# A nanobody against an HPF/RaiA family protein

A single phenylalanine stands out on the helical face of this target, in a site otherwise rich in charged side chains. The target is an HPF/RaiA family ribosome-associated protein from a Bacteroidales bacterium, and the binder is a nanobody. All structures and binding effects here come from computation, and experiment might contradict them.

Target sequence: MEIKVQSIKFDADQKLLDFIDKKVGRIDKYYEDIVRTEVNLSLLADPQNKNVKIIVYIPGTEIIVEKNADTFEEAIVDCVGVLKGALVSAKEKRFK

Starting nanobody: EVQLVESGGGLVQAGGSLRLSCVASGILTDDHDLAWYRQPPGNERDWVATILGSVAGYADSVKGRFTVSRDNAKNTLYLQMNSLEPEDTATYYCWDDDNGIWGQGTLVTVSS

Predicted complex (target, then binder):
Amino acid sequence: MEIKVQSIKFDADQKLLDFIDKKVGRIDKYYEDIVRTEVNLSLLADPQNKNVKIIVYIPGTEIIVEKNADTFEEAIVDCVGVLKGALVSAKEKRFK
Amino acid sequence: EVQLVESGGGLVQAGGSLRLSCVASGILTDDHDLAWYRQPPGNERDWVATILGSVAGYADSVKGRFTVSRDNAKNTLYLQMNSLEPEDTATYYCWDDDNGIWGQGTLVTVSS
């Protein structure tokens, strides 16, 4: 599974990039036919200003999750938790 | 062989607090992805919280009220539940994503 990471108007450090690759990369065990995954990182003006938007492309559709947190890592964990459930649901609908 | 045993469930009034524990028989490390799920009566199992290393994530319905934590020295995962609501009534399960195992569950009942 290919993971494309973009950071908008800042440079993500390697530790964050490694965390994304390791933790987001695990979602493919919940859906075998993921085409690609995009991870968009941005900074907002609000409290909990670390924004993470993850787009998971599967055949025929995409699953989009967006979360804000005090750190990118926290927002990523929030996104992954939602994505695991959404991918299982999508798999059940496709193969039933 | 890793086993997970949940405890700390019970009956509590709305607005109350409970702390759930999940003790692993094997050694837990920061590389283990550990989670809490819950199954309300007559419903499917829902994700509650995950801890990845030292980083925690939460379902929107519990964020700000629940705190997940781990104590690797005690091989224990915790869920601190505050401001409990009747909607939190469920059997709570510990999940070890790396080993693919569930605990037996501990029942939490929140009365109004």

Residues are numbered sequentially along each chain, not by an antibody scheme. The site includes the target's F19, the basic K22, K23, R26, K29 and K84, and a helical stretch carrying E73, E74, V77 and D78. Each step changes the nanobody and is compared with the reference, the best design so far, which is initially the starting sequence.

## The CDR1 aspartates and the tip of CDR2

Step 1 makes two changes in CDR1, D31F and D33A, and predicted affinity falls sharply. In the reference, D31 forms a salt bridge with the target's K22, while D33 pairs with K23 and R26. Neither replacement can offer a charge to this basic patch, and the variant cannot be placed reliably on the target. How the loss divides between the two changes is unknown.

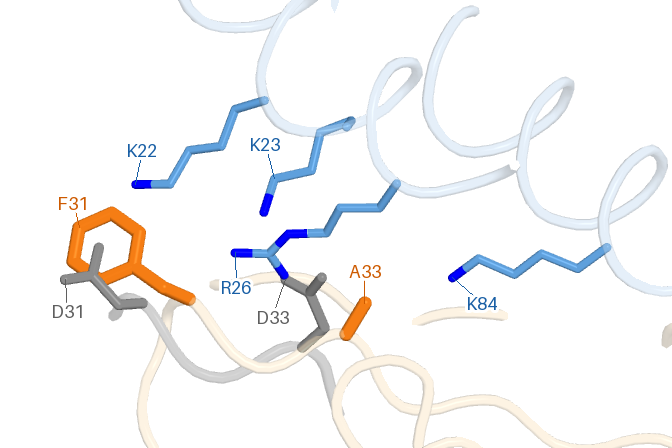
D31F and D33A near the target's K22, K23, R26 and K84, with old side chains in gray, new ones in orange and target residues in blue. The close-ups each come from a single predicted structure, whose polar contacts are dashed; a bond that most other predictions lack is treated as absent in the text.

In step 2, V55S alone is predicted to impair binding severely. This CDR2 valine rests against the target's F19, E73, E74 and V77. Serine is smaller and polar, and with it no dependable complex emerges. The likely lesson is that this spot needs a nonpolar side chain, despite the glutamates around it.

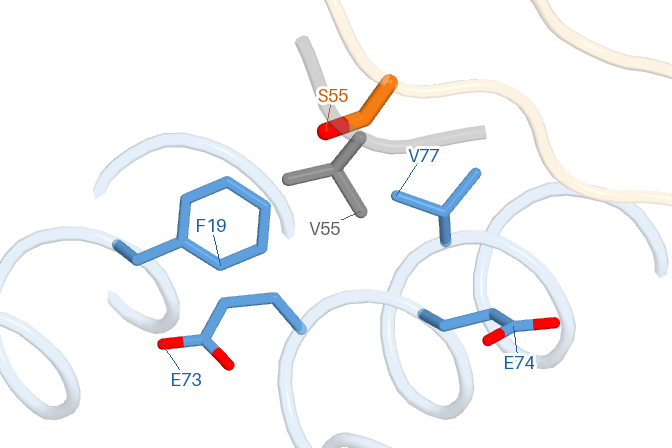
V55S with the target's F19, E73, E74 and V77.

Step 3 combines V55S with D97S in CDR3, and again predicted affinity drops steeply. D97 makes salt bridges with the target's K29 and K84, a backbone hydrogen bond to K29 and a hydrogen bond to Y30. Serine cannot form salt bridges, and the binding mode is uncertain. Since V55S is so costly by itself, this says little about position 97.

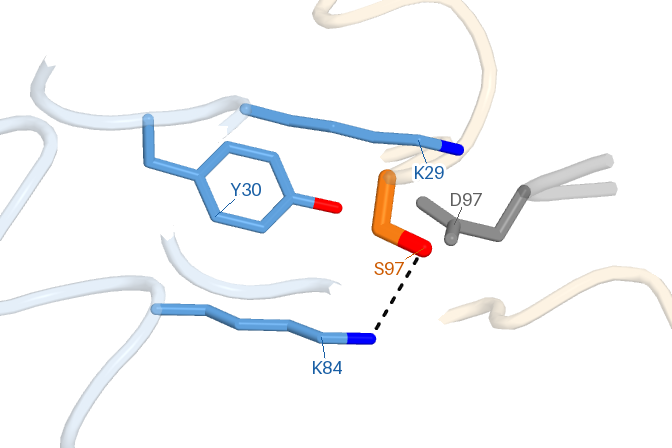
D97S with the target's K29, Y30 and K84.

L34M and V55T, in step 4, are predicted to impair binding. The nanobody's L34 has no steady contact with the target. Threonine has nearly the shape of valine but puts a hydroxyl in place of a methyl beside the target's F19 and V77, and the placement is again unreliable. This fits a need for nonpolar contact, although L34M may contribute.

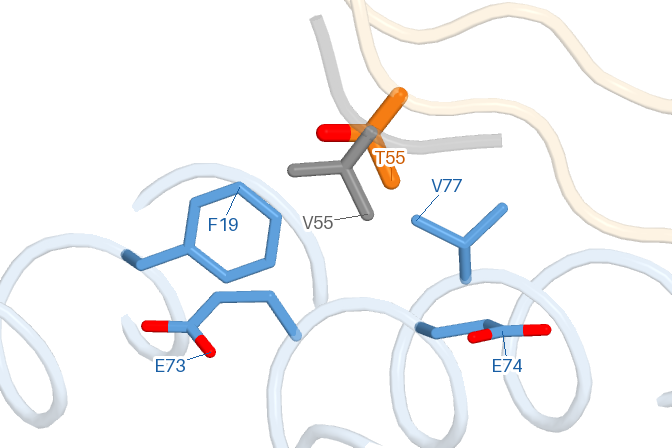
V55T with the target's F19, E73, E74 and V77.

## CDR2 and CDR1 along the helix bearing F19

Step 5 introduces L52Y and G100E, and predicted affinity rises. In CDR2, L52 lies against the target's K23 and V77, whereas tyrosine keeps K23 and trades V77 for F19. In CDR3, G100 has no lasting contact and the new glutamate only grazes K29. A ring meeting a ring is the more plausible source of the gain, though the changes are not separated. The nanobody's D31 loses its salt bridge with K22, so that bridge seems dispensable. Both changes enter the reference.

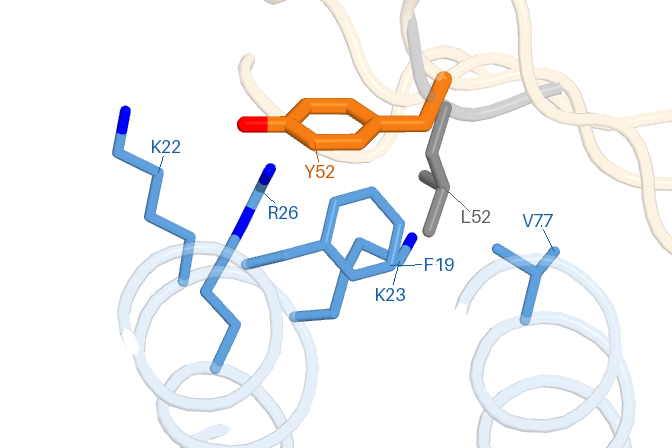
L52Y with the target's F19, K22, K23, R26 and V77.

Y52M together with A56R, in step 6, is predicted to impair binding. Methionine settles against the target's K23 and V77, as leucine did, and misses F19. The nanobody's V55 also loses touch with F19. Arginine at 56 merely brushes E74 and V77, like the alanine before it, along with D78. Reduced coverage of F19 may explain the result, and the reference keeps Y52 and A56.

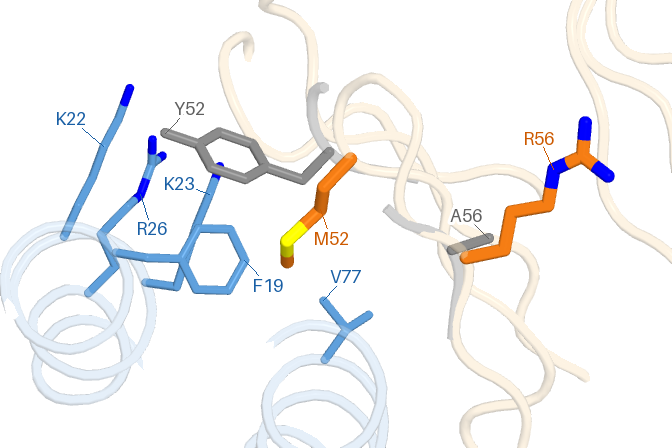
Y52M and A56R with the target's F19, K22, K23, R26 and V77.

Step 7 tries D33S and G57F, bringing a large fall in predicted affinity. In the current reference, D33 reaches the target's K84 as well as K23 and R26, and serine removes its charge. G57 lies just within reach of V77 and D78, where a phenylalanine may not fit. Either could be why the model finds no convincing arrangement.

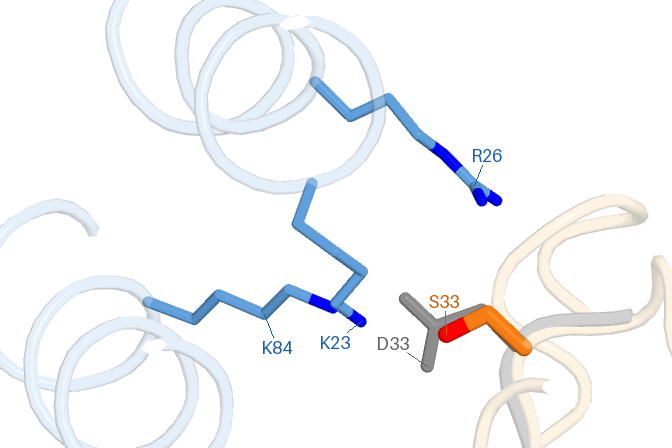
D33S, with the variant laid onto the earlier design's pose, near the target's K23, R26 and K84.

Step 8 pairs H32D with Y52L and is predicted to impair binding greatly. H32 in CDR1 makes no steady target contact, while the return to leucine removes the ring that lies against the target's F19 and K23. The complex becomes poorly defined. Losing tyrosine is the readier explanation, but leucine did dock in the starting design, so context may matter.

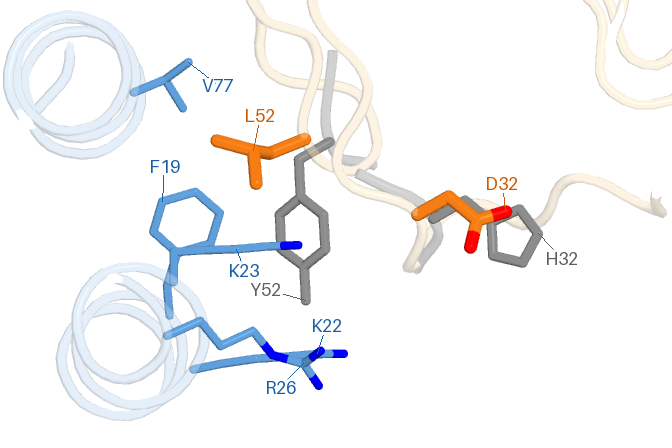
Y52L and H32D with the target's F19, K22, K23, R26 and V77.

## The basic ridge and its surroundings

Step 9 lengthens a CDR3 side chain by one methylene, D97E, and is predicted to improve binding. Glutamate keeps the salt bridges with the target's K29 and K84 and the hydrogen bonds to K29 and Y30. It gives up the bridge that aspartate makes with R26 in the reference, but now lies against K29, and the nanobody's framework residue Y37 gains a hydrogen bond to K84. The extra reach seems to seat the same charge more snugly. E97 is carried forward.

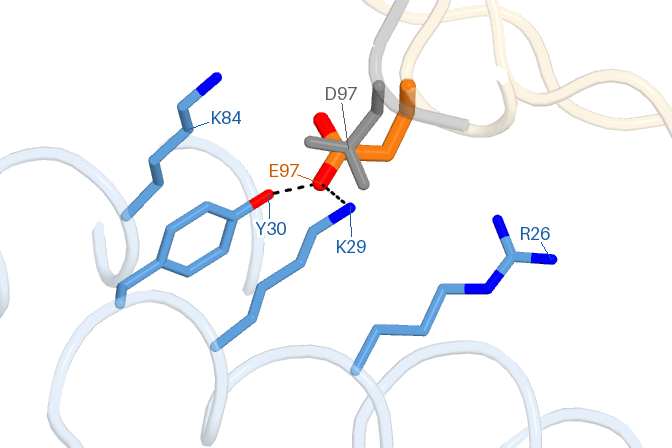
D97E with the target's R26, K29, Y30 and K84.

With D33T and Y58N in step 10, predicted affinity falls a long way. Threonine offers the target's K23 a hydrogen bond in place of the salt bridges to K23 and R26. Asparagine at 58, in CDR2, retains the backbone hydrogen bond to D78. Elsewhere, the nanobody's Y52 picks up K22, E97 shifts its salt bridge from K29 to R26, and Y37 lets go of K84. The missing charge at 33 is the likelier cause, though it is not tested alone.

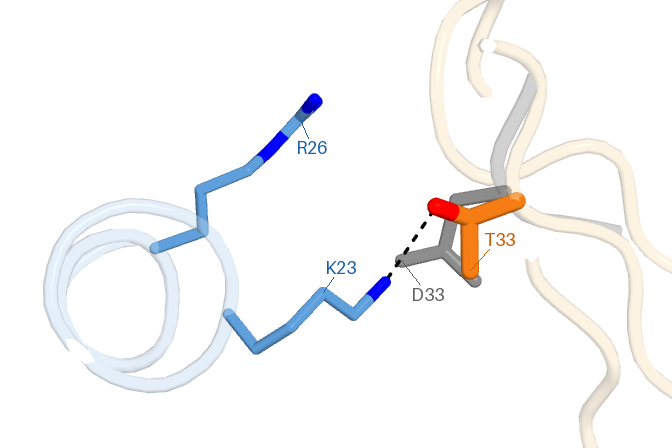
D33T with the target's K23 and R26.

Step 11, V55R with D98Y, is predicted to impair binding heavily. Arginine abandons the valine's contacts around the target's F19 and V77 and hydrogen-bonds to T71. Tyrosine at 98, in CDR3, loses the salt bridge to R26 and finds no stable partner. The whole nanobody shifts: E100 comes against K29, but D33 parts from R26, Y37 from K84 and Y52 from F19. Both ends of the interface are disturbed, so neither change can take all the blame.

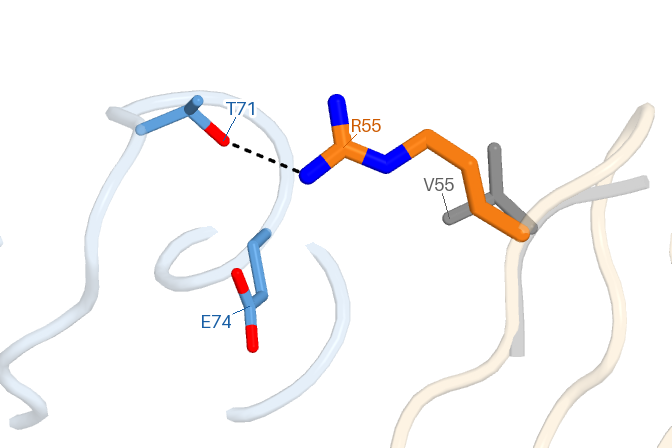
V55R, with the old binder laid onto the new pose, near the target's T71 and E74.

Predicted affinity falls in step 12, which makes W95L and D98S. In CDR3, W95 only skims the target's K84, and leucine does not keep even that contact. Serine at 98 stays marginally near R26 but cannot form the salt bridge. The nanobody also loses Y37's bond to K84, and E97's packing and salt bridge with K29, suggesting that these contacts depend on their neighbors.

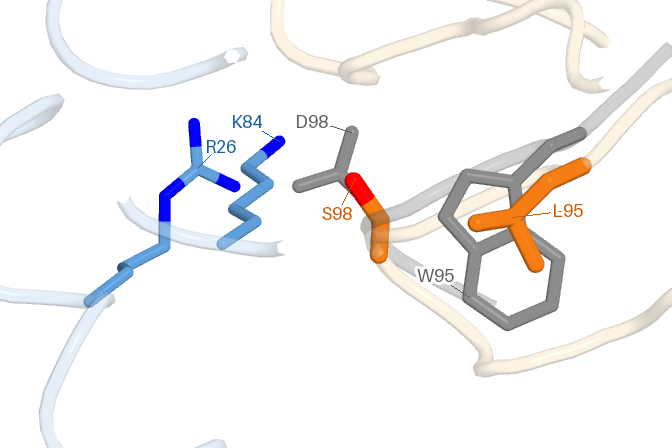
D98S and W95L with the target's R26 and K84.

Step 13 brings in G57D and E97K, and the predicted loss of affinity is large. Lysine at 97 puts a positive charge where glutamate pairs with the target's K29 and K84. Aspartate at 57 adds a negative charge beside the target's D78. No trustworthy complex results, and repulsion at either place could be responsible.

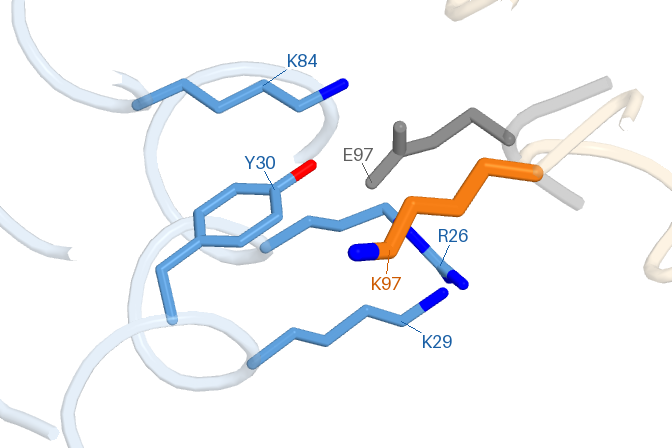
E97K with the target's R26, K29, Y30 and K84.

Y52K, the only change in step 14, is predicted to impair binding drastically. The tyrosine ring covers the target's F19 and lies along K23. Lysine lacks that flat surface and brings a like charge toward K23, and the nanobody no longer has a well-defined position. This isolates 52 as a sensitive position and is consistent with a preference for an aromatic ring.

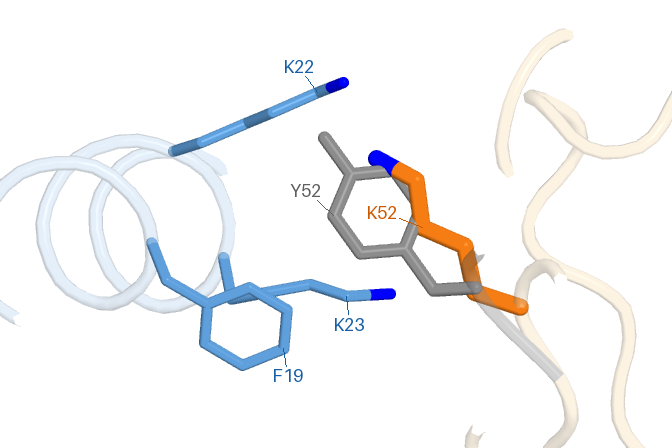
Y52K with the target's F19, K22 and K23.

Step 15 makes D98Q alone, and predicted affinity falls. The neutral glutamine holds no steady contact where aspartate pairs with the target's R26. As in step 12, the nanobody's Y37 releases K84, and E97 loses its packing and salt bridge with K29. New contacts from D33 to K84 and from Y52 to K22 do not compensate. D98 thus appears both to bind R26 and to help position CDR3.

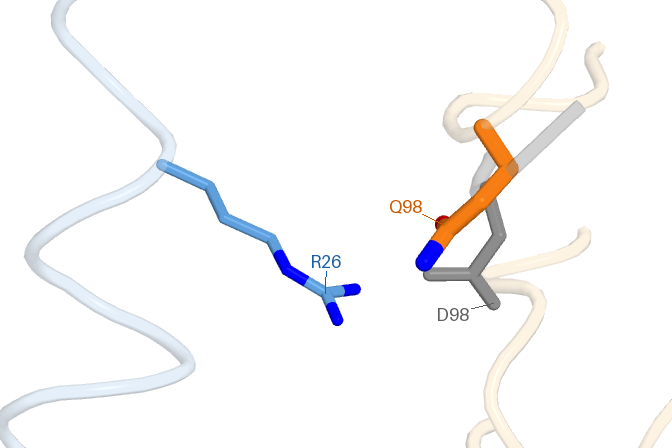
D98Q with the target's R26.

## The edge near D78 and the flanking loops

Step 16 combines H32D and Y58H, which are predicted to improve binding. Position 32 has no steady target contact before or after, and histidine at 58 makes the same backbone hydrogen bond to the target's D78 as tyrosine. The only other difference is that the nanobody's V55 loses contact with E74, so the contacts do not explain the gain. Both changes join the reference. The presence of H32D here also points toward Y52L as the trouble in step 8.

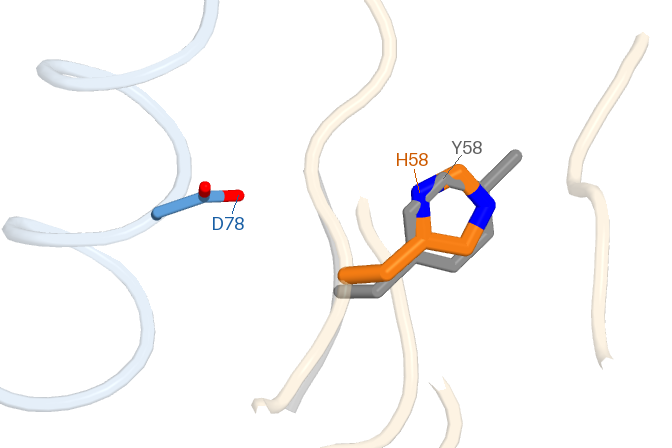
Y58H with the target's D78.

In step 17, Y52L and E97D restore two starting residues, and predicted affinity drops sharply. Leucine leaves the target's F19 for K23 and V77. Aspartate preserves the salt bridges and hydrogen bonds around K29, Y30 and K84, but no longer nestles against K29 and Y30 as glutamate does. With the polar contacts intact, the result suggests that close packing matters at one or both positions.

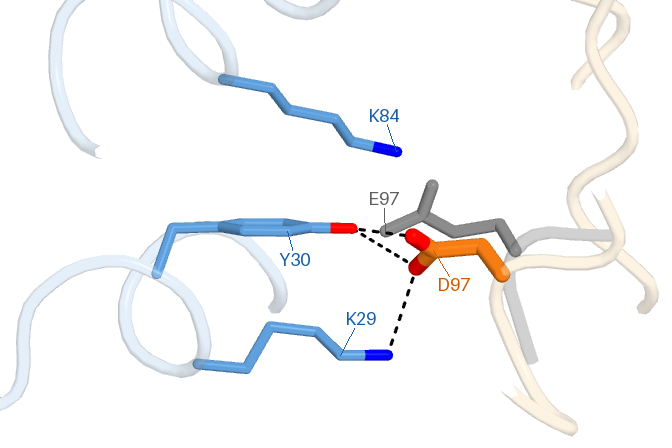
E97D with the target's K29, Y30 and K84.

H58R, in step 18, leaves predicted affinity essentially unchanged. Arginine retains the backbone hydrogen bond to the target's D78 and adds a salt bridge with E74. Such a bridge may gain little once the costs of shedding water and restraining a long side chain are paid. The reference keeps H58.

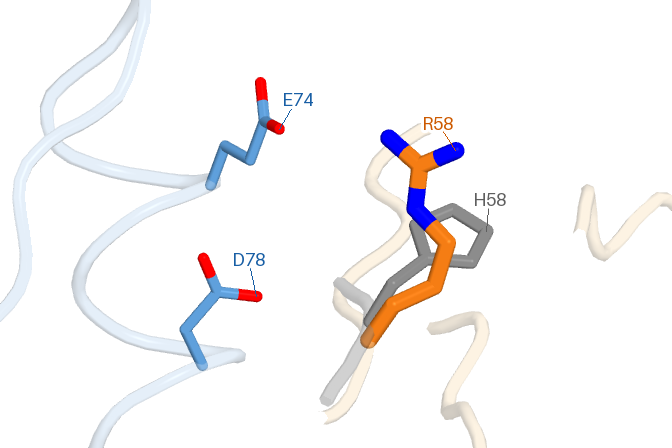
H58R with the target's E74 and D78.

## The complete interface

The best design is the one from step 16, carrying H32D, L52Y, Y58H, D97E and G100E. Its predicted affinity is far higher than that of the starting nanobody, although the modelled interface is only moderately certain.

Final nanobody: EVQLVESGGGLVQAGGSLRLSCVASGILTDDDDLAWYRQPPGNERDWVATIYGSVAGHADSVKGRFTVSRDNAKNTLYLQMNSLEPEDTATYYCWDEDNEIWGQGTLVTVSS

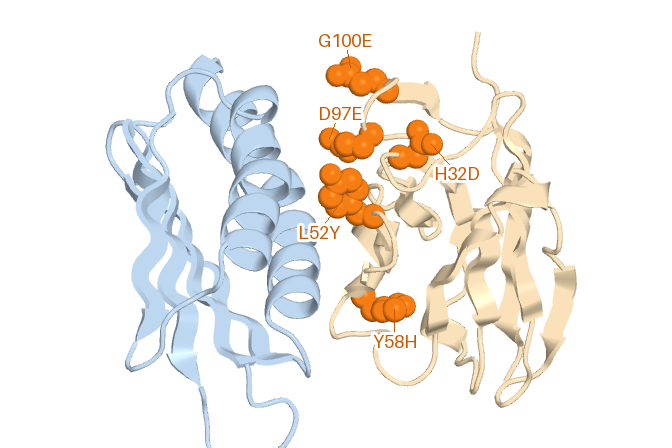
The whole final complex, with the target in pale blue, the nanobody in pale orange and side chains that differ from the start as orange spheres.

The predictions favor a binder that covers the target's F19 and V77 with nonpolar surface: tyrosine at 52 against F19, and valine at 55 against both. Along the basic ridge they favor acidic side chains, with D33 facing K23 and R26, D98 facing R26, and glutamate rather than aspartate at 97 to meet K29, Y30 and K84. The evidence is most direct for 52, 55, 97 and 98, each of which is changed on its own.

Position 58 bonds to the target's D78 through the backbone and accepts histidine or arginine about equally. The nanobody's Y37, W47, T50, D60 and K63 supply further contacts but are never varied. The predictions argue against polar or charged residues at 55, lysine at 52 and neutralizing 98. Less certainly, because these changes come only in pairs, they also discourage removing the acid at 33, reversing the charge at 97, returning to an aliphatic residue at 52 and putting a bulky or acidic side chain at 57.